Binding a PDZ domain surface that is greasy and charged at once

Problem: How can a small binder hold a surface where oily side chains lie right beside charged ones? The target is a PDZ domain-containing protein from an Acidobacteriota bacterium, and the binder is a nanobody of 118 residues. An oily patch rewards close nonpolar contact, while each charged neighbor asks for an opposite charge or a hydrogen bond. No binding was measured for this document: structures and outcomes alike are computed.

Target sequence: MRTRTLSVVIAAVSFLIVTAHADDKKPKCTTPPAECERIIRQMLSGRRYLGVQLQELNPGLSVKSVVEEGPADRANLRPGDRFMAVNGKSTKDATIQDFKKILTDAKETGRLWIIVQRDGILKKIELRMEPYTKAQIDKIVAQHLAEAHAIVASAPPQP

Starting nanobody: EVQLQASGGGLVQPGGSLRLSCAASGITFSTYAMSWYRQAPGKQREVVATILSDGKTIYQDSVEGRFTISRDMAKNTVYLQMNSLKPEDTAVYFCNARRLGDEIEDYWGQGTQVTVSS

Predicted structure:
Amino acid sequence: MRTRTLSVVIAAVSFLIVTAHADDKKPKCTTPPAECERIIRQMLSGRRYLGVQLQELNPGLSVKSVVEEGPADRANLRPGDRFMAVNGKSTKDATIQDFKKILTDAKETGRLWIIVQRDGILKKIELRMEPYTKAQIDKIVAQHLAEAHAIVASAPPQP
Amino acid sequence: EVQLQASGGGLVQPGGSLRLSCAASGITFSTYAMSWYRQAPGKQREVVATILSDGKTIYQDSVEGRFTISRDMAKNTVYLQMNSLKPEDTAVYFCNARRLGDEIEDYWGQGTQVTVSS
Repeated sequence: MRTRTLSVVIAAVSFLIVTAHADDKKPKCTTPPAECERIIRQMLSGRRYLGVQLQELNPGLSVKSVVEEGPADRANLRPGDRFMAVNGKSTKDATIQDFKKILTDAKETGRLWIIVQRDGILKKIELRMEPYTKAQIDKIVAQHLAEAHAIVASAPPQP
Repeated sequence: EVQLQASGGGLVQPGGSLRLSCAASGITFSTYAMSWYRQAPGKQREVVATILSDGKTIYQDSVEGRFTISRDMAKNTVYLQMNSLKPEDTAVYFCNARRLGDEIEDYWGQGTQVTVSS
């Protein structure tokens, strides 16, 4: 799988799902593993995710892929859909940063009202972004510890 | 109570023009997205044009360049100027107001018939 030059979309991440995927395979983390785990759990607590990988059209944004069985998939967002509006705000010429702000403004309820253009037709899509589950957070933490701290999957701490 | 009243439909020849109006009461337009939908016989209702709360507009590909959605905030009225009408534009046209509040608010007007016939 090839590294993309402009954007990397991590499936099942928070509101905005676009990060640059660095070619650096080993980020250095000097924070102790237990504290790093606590920070990650705190950062993800209460956050919501949409479940799409975005593609930049310059201008505008489309769906490149959807997380299987995620909020976007269940709401019938499809690859190739061009975002025209979200929650009453135009996304026709939106940058990724514009899209991020819209999702951030919706963080309390997670509700999104979306207009996409698909094959020349406007479609309205309604969905609710979902909080991360404990299992999802556990997986993200385990992956970070394995990649950034060279820790092989270990038994998680008990509450 | 919210009421949306669509008007301005009629019979027109191909290439002609019509202006639809949708007067609203019980809401203040500045926080709503206003849309025109249409439904042709035997077809599903589809979004034709939307004017968003920030004033920006969105059009279905088949009408872009021919139709213009606009609004008059003082009259609480949204308009659809339809130029270069074609037989395939024949439909019942509906106005819609939508806003995201605690729940999605979604209000519909009664339809107005547009017929384009040679």

Solution: The starting design is the first incumbent, and it divides the work. Residues are numbered sequentially along each chain. In the binder's CDR2, Leu52 lies against target residues Ala85, Gly88, Lys89 and Ser90, while Ile58 covers Met84 and Leu122. In CDR3, Arg98 pairs with Glu126 but also sits near Lys124, and Glu103 pairs with Arg111. Framework residue Tyr37 hydrogen-bonds to Lys124. Each mutant below is compared with the incumbent of its moment.

Problem: The first mutant carries L52P + I58T, both in CDR2. Leu52 and Ile58 supply the nonpolar contacts just described. Can a rigid proline and a smaller, more polar threonine replace them?

Solution: Computed binding goes down by a large margin, and the incumbent stays. The model finds no dependable placement for this mutant. Losing oily surface at both positions is a plausible reason, but the pair cannot show which change costs more.

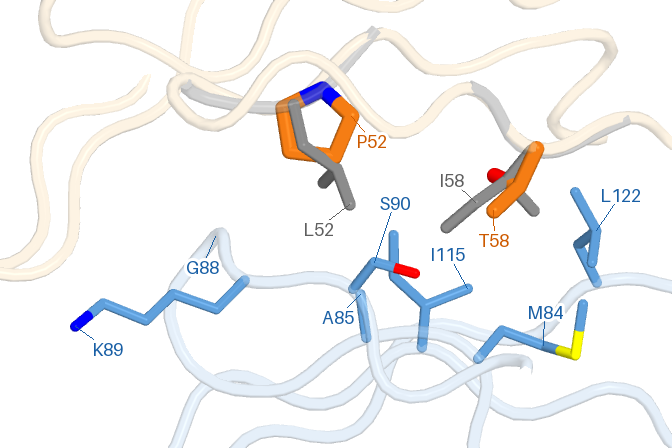
Close-up of L52P + I58T laid onto the earlier design's pose, with the old side chains gray, the new ones orange and target residues, including Met84, Ala85, Ser90 and Leu122, blue. These views use one predicted model apiece and draw its polar contacts as dashes; only those that persist from model to model count as bonds in the text.

Problem: I58Y keeps a large side chain at position 58, where Ile58 touches Met84 and Leu122. Does an aromatic ring with a hydroxyl serve as well?

Solution: The modelled interaction gets much weaker, so the incumbent is kept. Again no trustworthy pose emerges. Tyrosine is bulkier and more polar than isoleucine, and probably suits this nonpolar spot poorly.

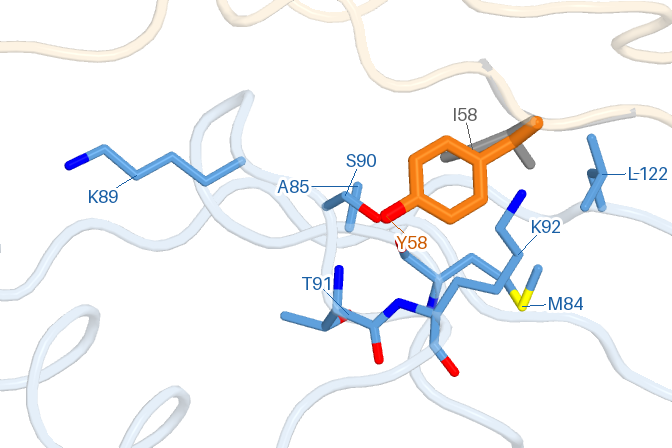
Close-up of I58Y laid onto the earlier design's pose, with target residues including Met84, Lys92 and Leu122.

Problem: In CDR3, Asp102 reaches the target's Arg111 through a hydrogen bond from its own backbone. What happens with D102W, which puts a large aromatic side chain there?

Solution: Computed binding goes down, and the incumbent holds. Trp102 now rests against Thr109, and the backbone bond to Arg111 is gone. That lost bond may well outweigh the new contact.

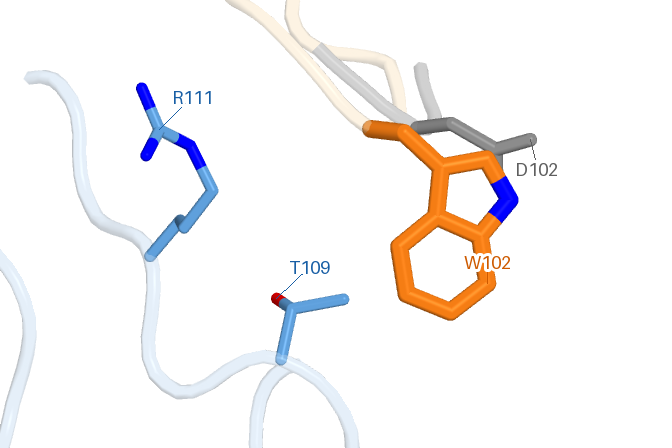
Close-up of D102W, with target residues Thr109 and Arg111.

Problem: Asp54, in CDR2, has no steady contact with the target. Is D54T therefore harmless?

Solution: It is not, according to the model: the predicted interaction becomes far weaker, and the incumbent remains. The mutant has no reliable pose, and the contacts do not explain why.

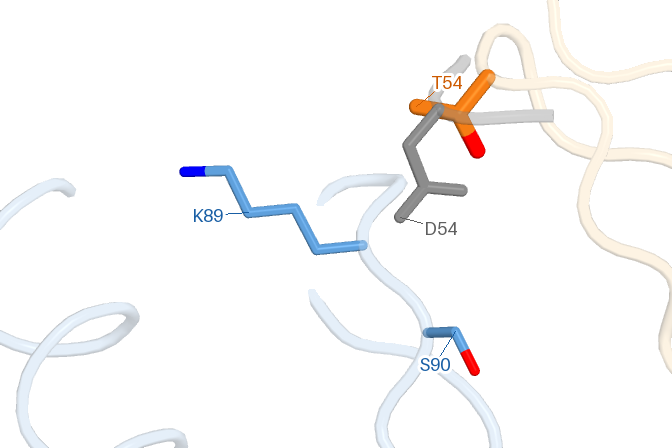
Close-up of D54T, with target residues Lys89 and Ser90.

Problem: Two CDR3 changes come together in R98E + L100M. Arg98 touches Trp113 and pairs with Glu126, but its positive charge lies close to Lys124. Leu100 touches Asn87 and Arg111. What does reversing the charge at 98 do, alongside a more flexible nonpolar side chain at 100?

Solution: The modelled interaction gets stronger, and this mutant becomes the incumbent. Glu98 forms a salt bridge with Lys124, though it now has Glu126 as a like-charged neighbor. Met100 reaches Arg111, Leu112 and Trp113, and the binder's Ser35 gains a hydrogen bond to Lys124. Relief of the repulsion at Lys124 is a likely contributor, but the two changes are not separated.

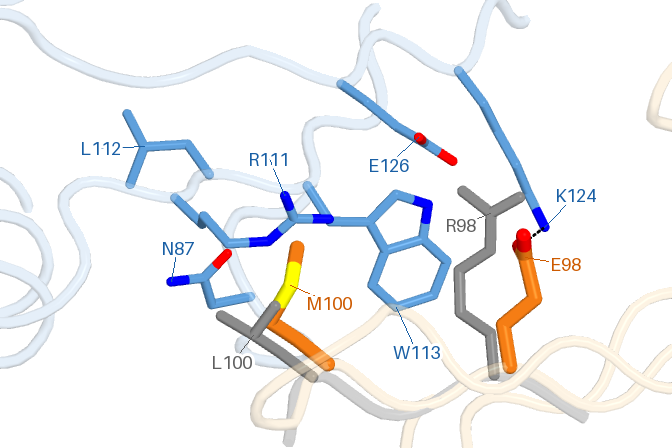
Close-up of R98E + L100M, with target residues including Arg111, Trp113, Lys124 and Glu126.

Problem: Ser35, in CDR1, now hydrogen-bonds to Lys124. How much does S35G, which removes the side chain, matter?

Solution: Computed binding drops, and the incumbent is retained. Gly35 has no steady contact. Ile104 picks up Trp113 while Ala33 loses it. The missing hydrogen bond to Lys124 is the simplest explanation.

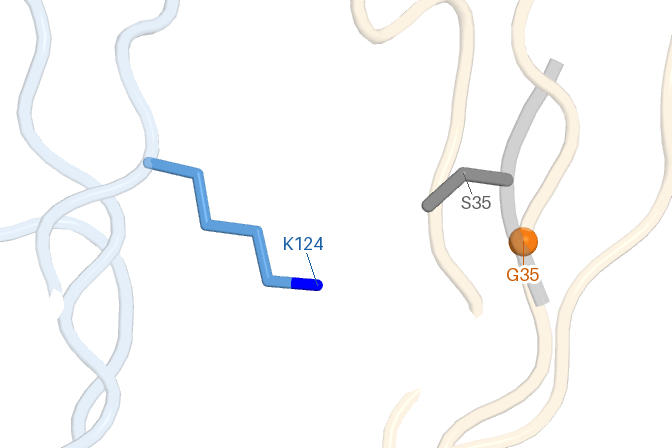
Close-up of S35G, with target residue Lys124.

Problem: Tyr59, at the end of CDR2, only grazes the target's Gln117 and Leu122. Can Y59D put a negative charge there?

Solution: The predicted interaction weakens, and the incumbent stays in place. Asp59 grazes the same two residues, so the contact list says little. A charge beside nonpolar Leu122 may be unwelcome.

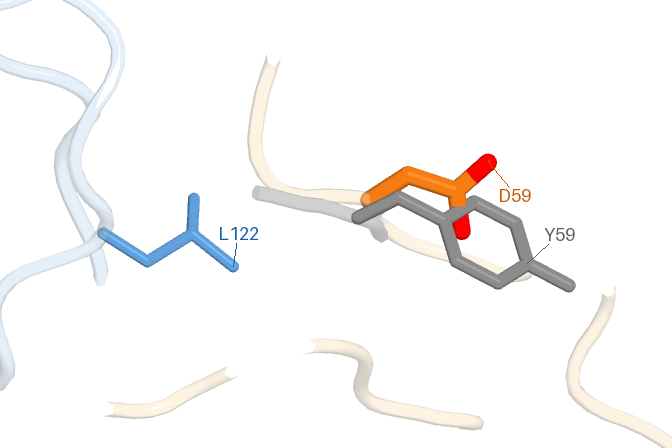
Close-up of Y59D, with target residue Leu122.

Problem: Asp54 now has a faint contact with Ser90. Would D54F, with a large aromatic ring, make more of it?

Solution: Computed binding falls steeply, and the incumbent is unchanged. As with threonine at this position, the model offers no pose to rely on. Asp54's slight contact does not account for so large a loss.

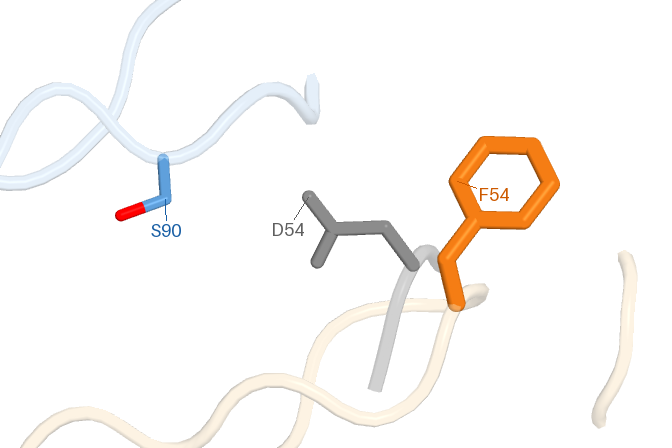
Close-up of D54F, with target residue Ser90.

Problem: K56L + Y59F makes two CDR2 positions less polar. Lys56 lies against Ser90, and Tyr59 grazes Gln117 and Leu122. Does the added greasiness help?

Solution: The modelled interaction becomes weaker, and the incumbent carries on. Leu56 and Phe59 touch the same residues as before, but Leu52 loses its contact with Gly88. That may be part of the cost, which this pair cannot assign to either change.

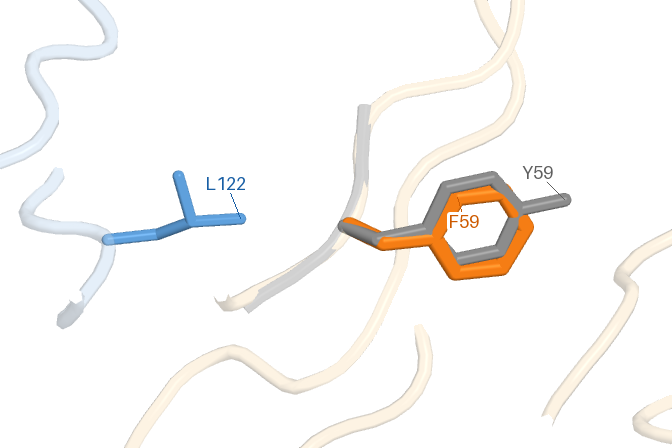
Close-up of the Y59F change, with target residue Leu122.

Problem: I58Y + M100V brings tyrosine back to position 58, now with a shorter side chain at 100. Ile58 covers Met84 and Leu122, and Met100 touches Arg111, Leu112 and Trp113. Does the new CDR3 background change the answer for tyrosine?

Solution: There is no rescue: computed binding goes down greatly, and the incumbent stays. No firm pose is found. I58Y alone had a similar effect in the starting design, so it may be enough to explain the loss, while the part played by M100V is unknown.

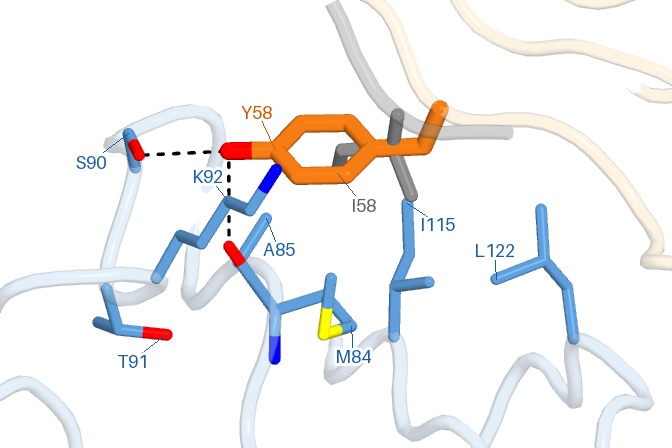
Close-up of the I58Y change, with target residues including Met84, Ile115 and Leu122.

Problem: Ile104, in CDR3, rests its nonpolar side chain against the target's negatively charged Glu126. What does I104R do?

Solution: The modelled interaction gets stronger, and the mutant is the new incumbent. Arg104 forms a salt bridge with Glu126. Opposite charges probably suit this spot better than an oily side chain beside an acid.

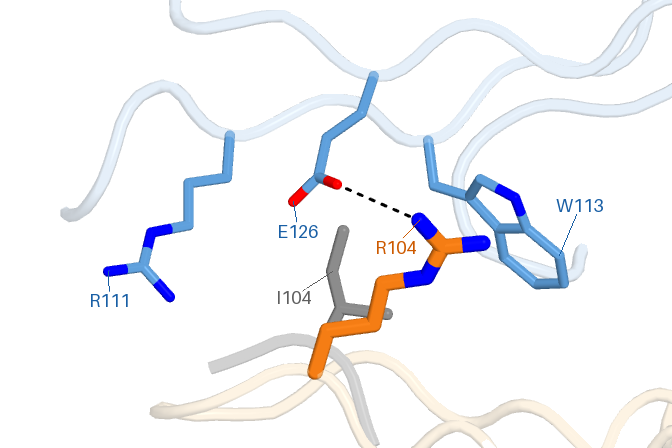
Close-up of I104R, with target residues Arg111, Trp113 and Glu126.

Problem: Tyr59 still only grazes Gln117 and Leu122. Can Y59H, a smaller polar ring, take its place?

Solution: Computed binding hardly moves, and the incumbent is kept. His59 grazes the same residues, and Asp61 adds a backbone hydrogen bond to Gln117 with no visible benefit. So light a contact probably leaves room for either ring.

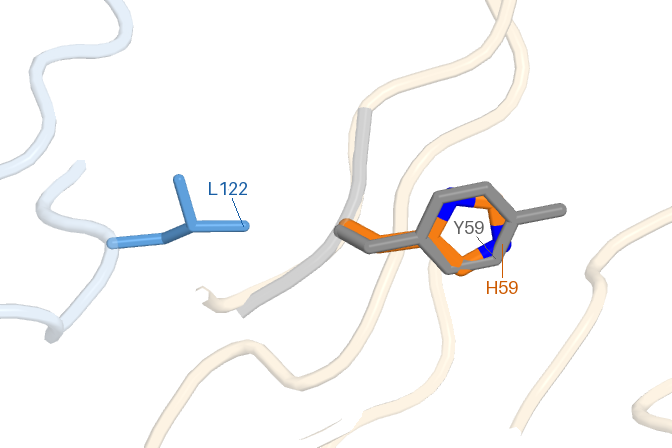
Close-up of Y59H, with target residue Leu122.

Problem: Ala33, in CDR1, has no steady contact in the incumbent. Would A33W fill space near Trp113?

Solution: It does reach the target, yet the predicted interaction weakens and the incumbent stays. Trp33 touches Asn87, Gly88 and Trp113, and Asp61 gains a salt bridge with Arg82 plus contacts to Gln117. Meanwhile Thr57 loses its backbone hydrogen bond to Lys92. The gains do not explain the result; that loss, perhaps caused by the bulk of tryptophan, might.

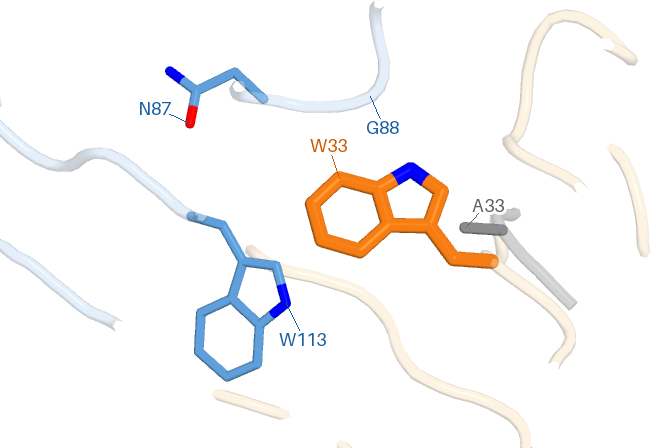
Close-up of A33W, with target residues Asn87, Gly88 and Trp113.

Problem: Leu52 lies against Ala85, Gly88 and Ser90. Is L52F, larger but still nonpolar, a fair exchange?

Solution: Computed binding goes down, so the incumbent remains. Phe52 touches the same three residues, but the surroundings shift: Ser35 loses its hydrogen bond to Lys124, Tyr37 its contact there, and Ile58 its contact with Leu122. New contacts to Ile115, Gln117 and Arg82 do not make up for this. The ring is probably too large for the spot.

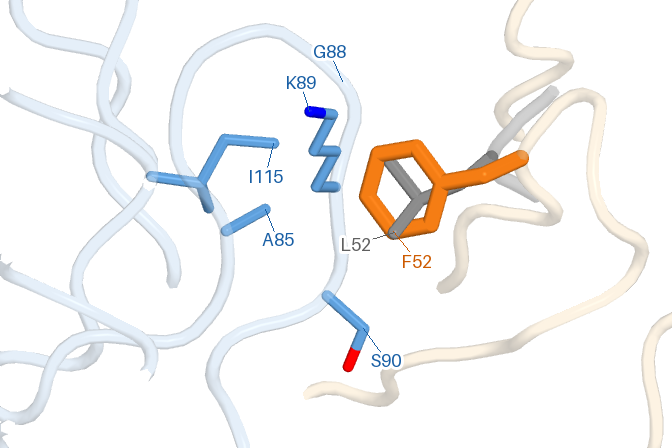
Close-up of L52F, with target residues including Ala85, Gly88, Ser90 and Ile115.

Problem: Asp102 bonds to Arg111 through its backbone. Does D102K, which reverses the side chain's charge, disturb that?

Solution: The modelled interaction is about as strong as before, and the incumbent stays. Lys102 keeps the backbone bond to Arg111. The side chain here seems to matter less than that bond, which also fits the loss seen with tryptophan.

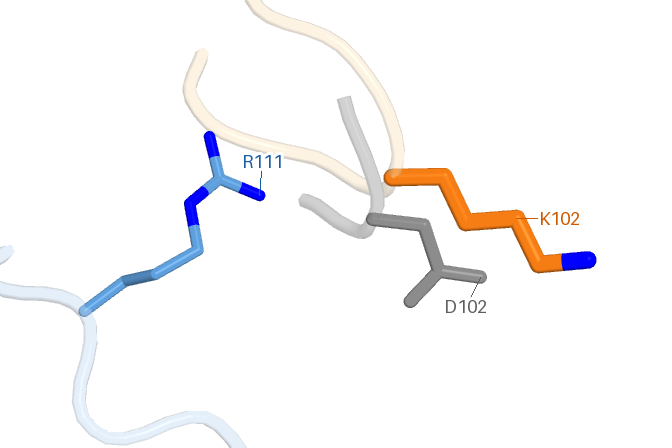
Close-up of D102K, with target residue Arg111.

Problem: Y59F now comes by itself, removing only the hydroxyl of a residue that grazes Gln117 and Leu122. Is that hydroxyl needed?

Solution: Apparently not: computed binding is nearly unchanged, and the incumbent is kept. Phe59 grazes the same residues, though Tyr37 loses its contact with Lys124. In the earlier pair, K56L is thus the likelier source of the loss, with the caution that the incumbent has changed since.

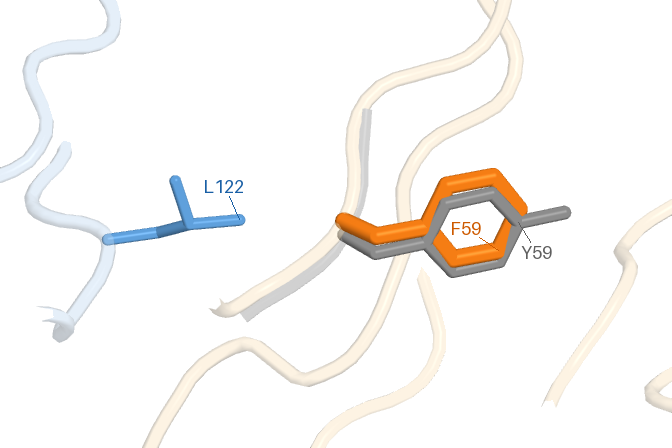
Close-up of Y59F, with target residue Leu122.

Problem: Thr50, in CDR2, sits against the target's Ile115. What does T50V do, trading a hydroxyl for a methyl group at nearly the same size?

Solution: The predicted interaction strengthens, and this mutant becomes the incumbent. Val50 touches the same Ile115. A fully nonpolar side chain probably suits that neighbor better.

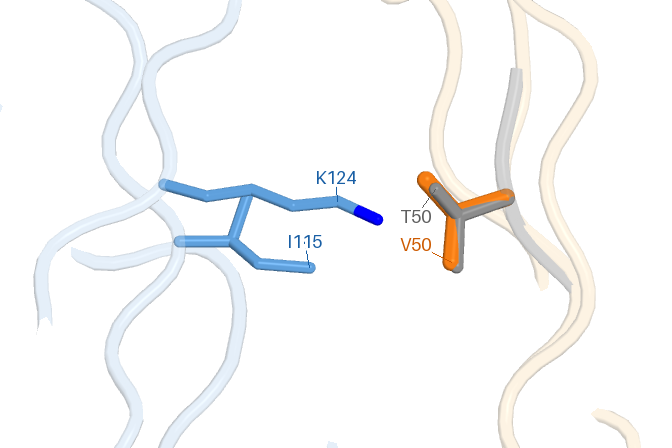
Close-up of T50V, with target residues Ile115 and Lys124.

The T50V mutant is the overall best. It carries R98E + L100M + I104R + T50V, and its computed binding is far stronger than the starting design's.

Final sequence: EVQLQASGGGLVQPGGSLRLSCAASGITFSTYAMSWYRQAPGKQREVVAVILSDGKTIYQDSVEGRFTISRDMAKNTVYLQMNSLKPEDTAVYFCNAERMGDEREDYWGQGTQVTVSS

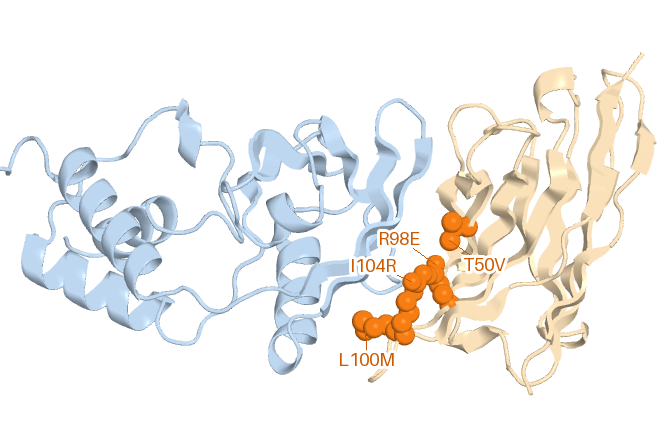
The whole final complex, with the target pale blue, the binder pale orange and the side chains that differ from the start shown as orange spheres.

Problem: What, then, does this target want from a binder?

Solution: The predictions favor compact, nonpolar side chains in CDR2: isoleucine at 58 over Met84 and Leu122, leucine at 52 by Ala85 and Gly88, and valine at 50 against Ile115. Tyrosine at 58 and phenylalanine at 52 are best avoided. The predictions also favor matched charges in CDR3, with arginine at 104 facing Glu126 and glutamate at 98 facing Lys124, although the benefit at 98 was seen only together with methionine at 100. Serine at 35 is worth keeping for its hydrogen bond to Lys124. Position 102 should keep its backbone bond to Arg111; aspartate and lysine both allow this, and tryptophan does not. Position 59 accepts tyrosine, phenylalanine or histidine, but not aspartate. Asp54 is best left alone, though its contacts do not show why, and tryptophan at 33 is best avoided despite the contacts it gains.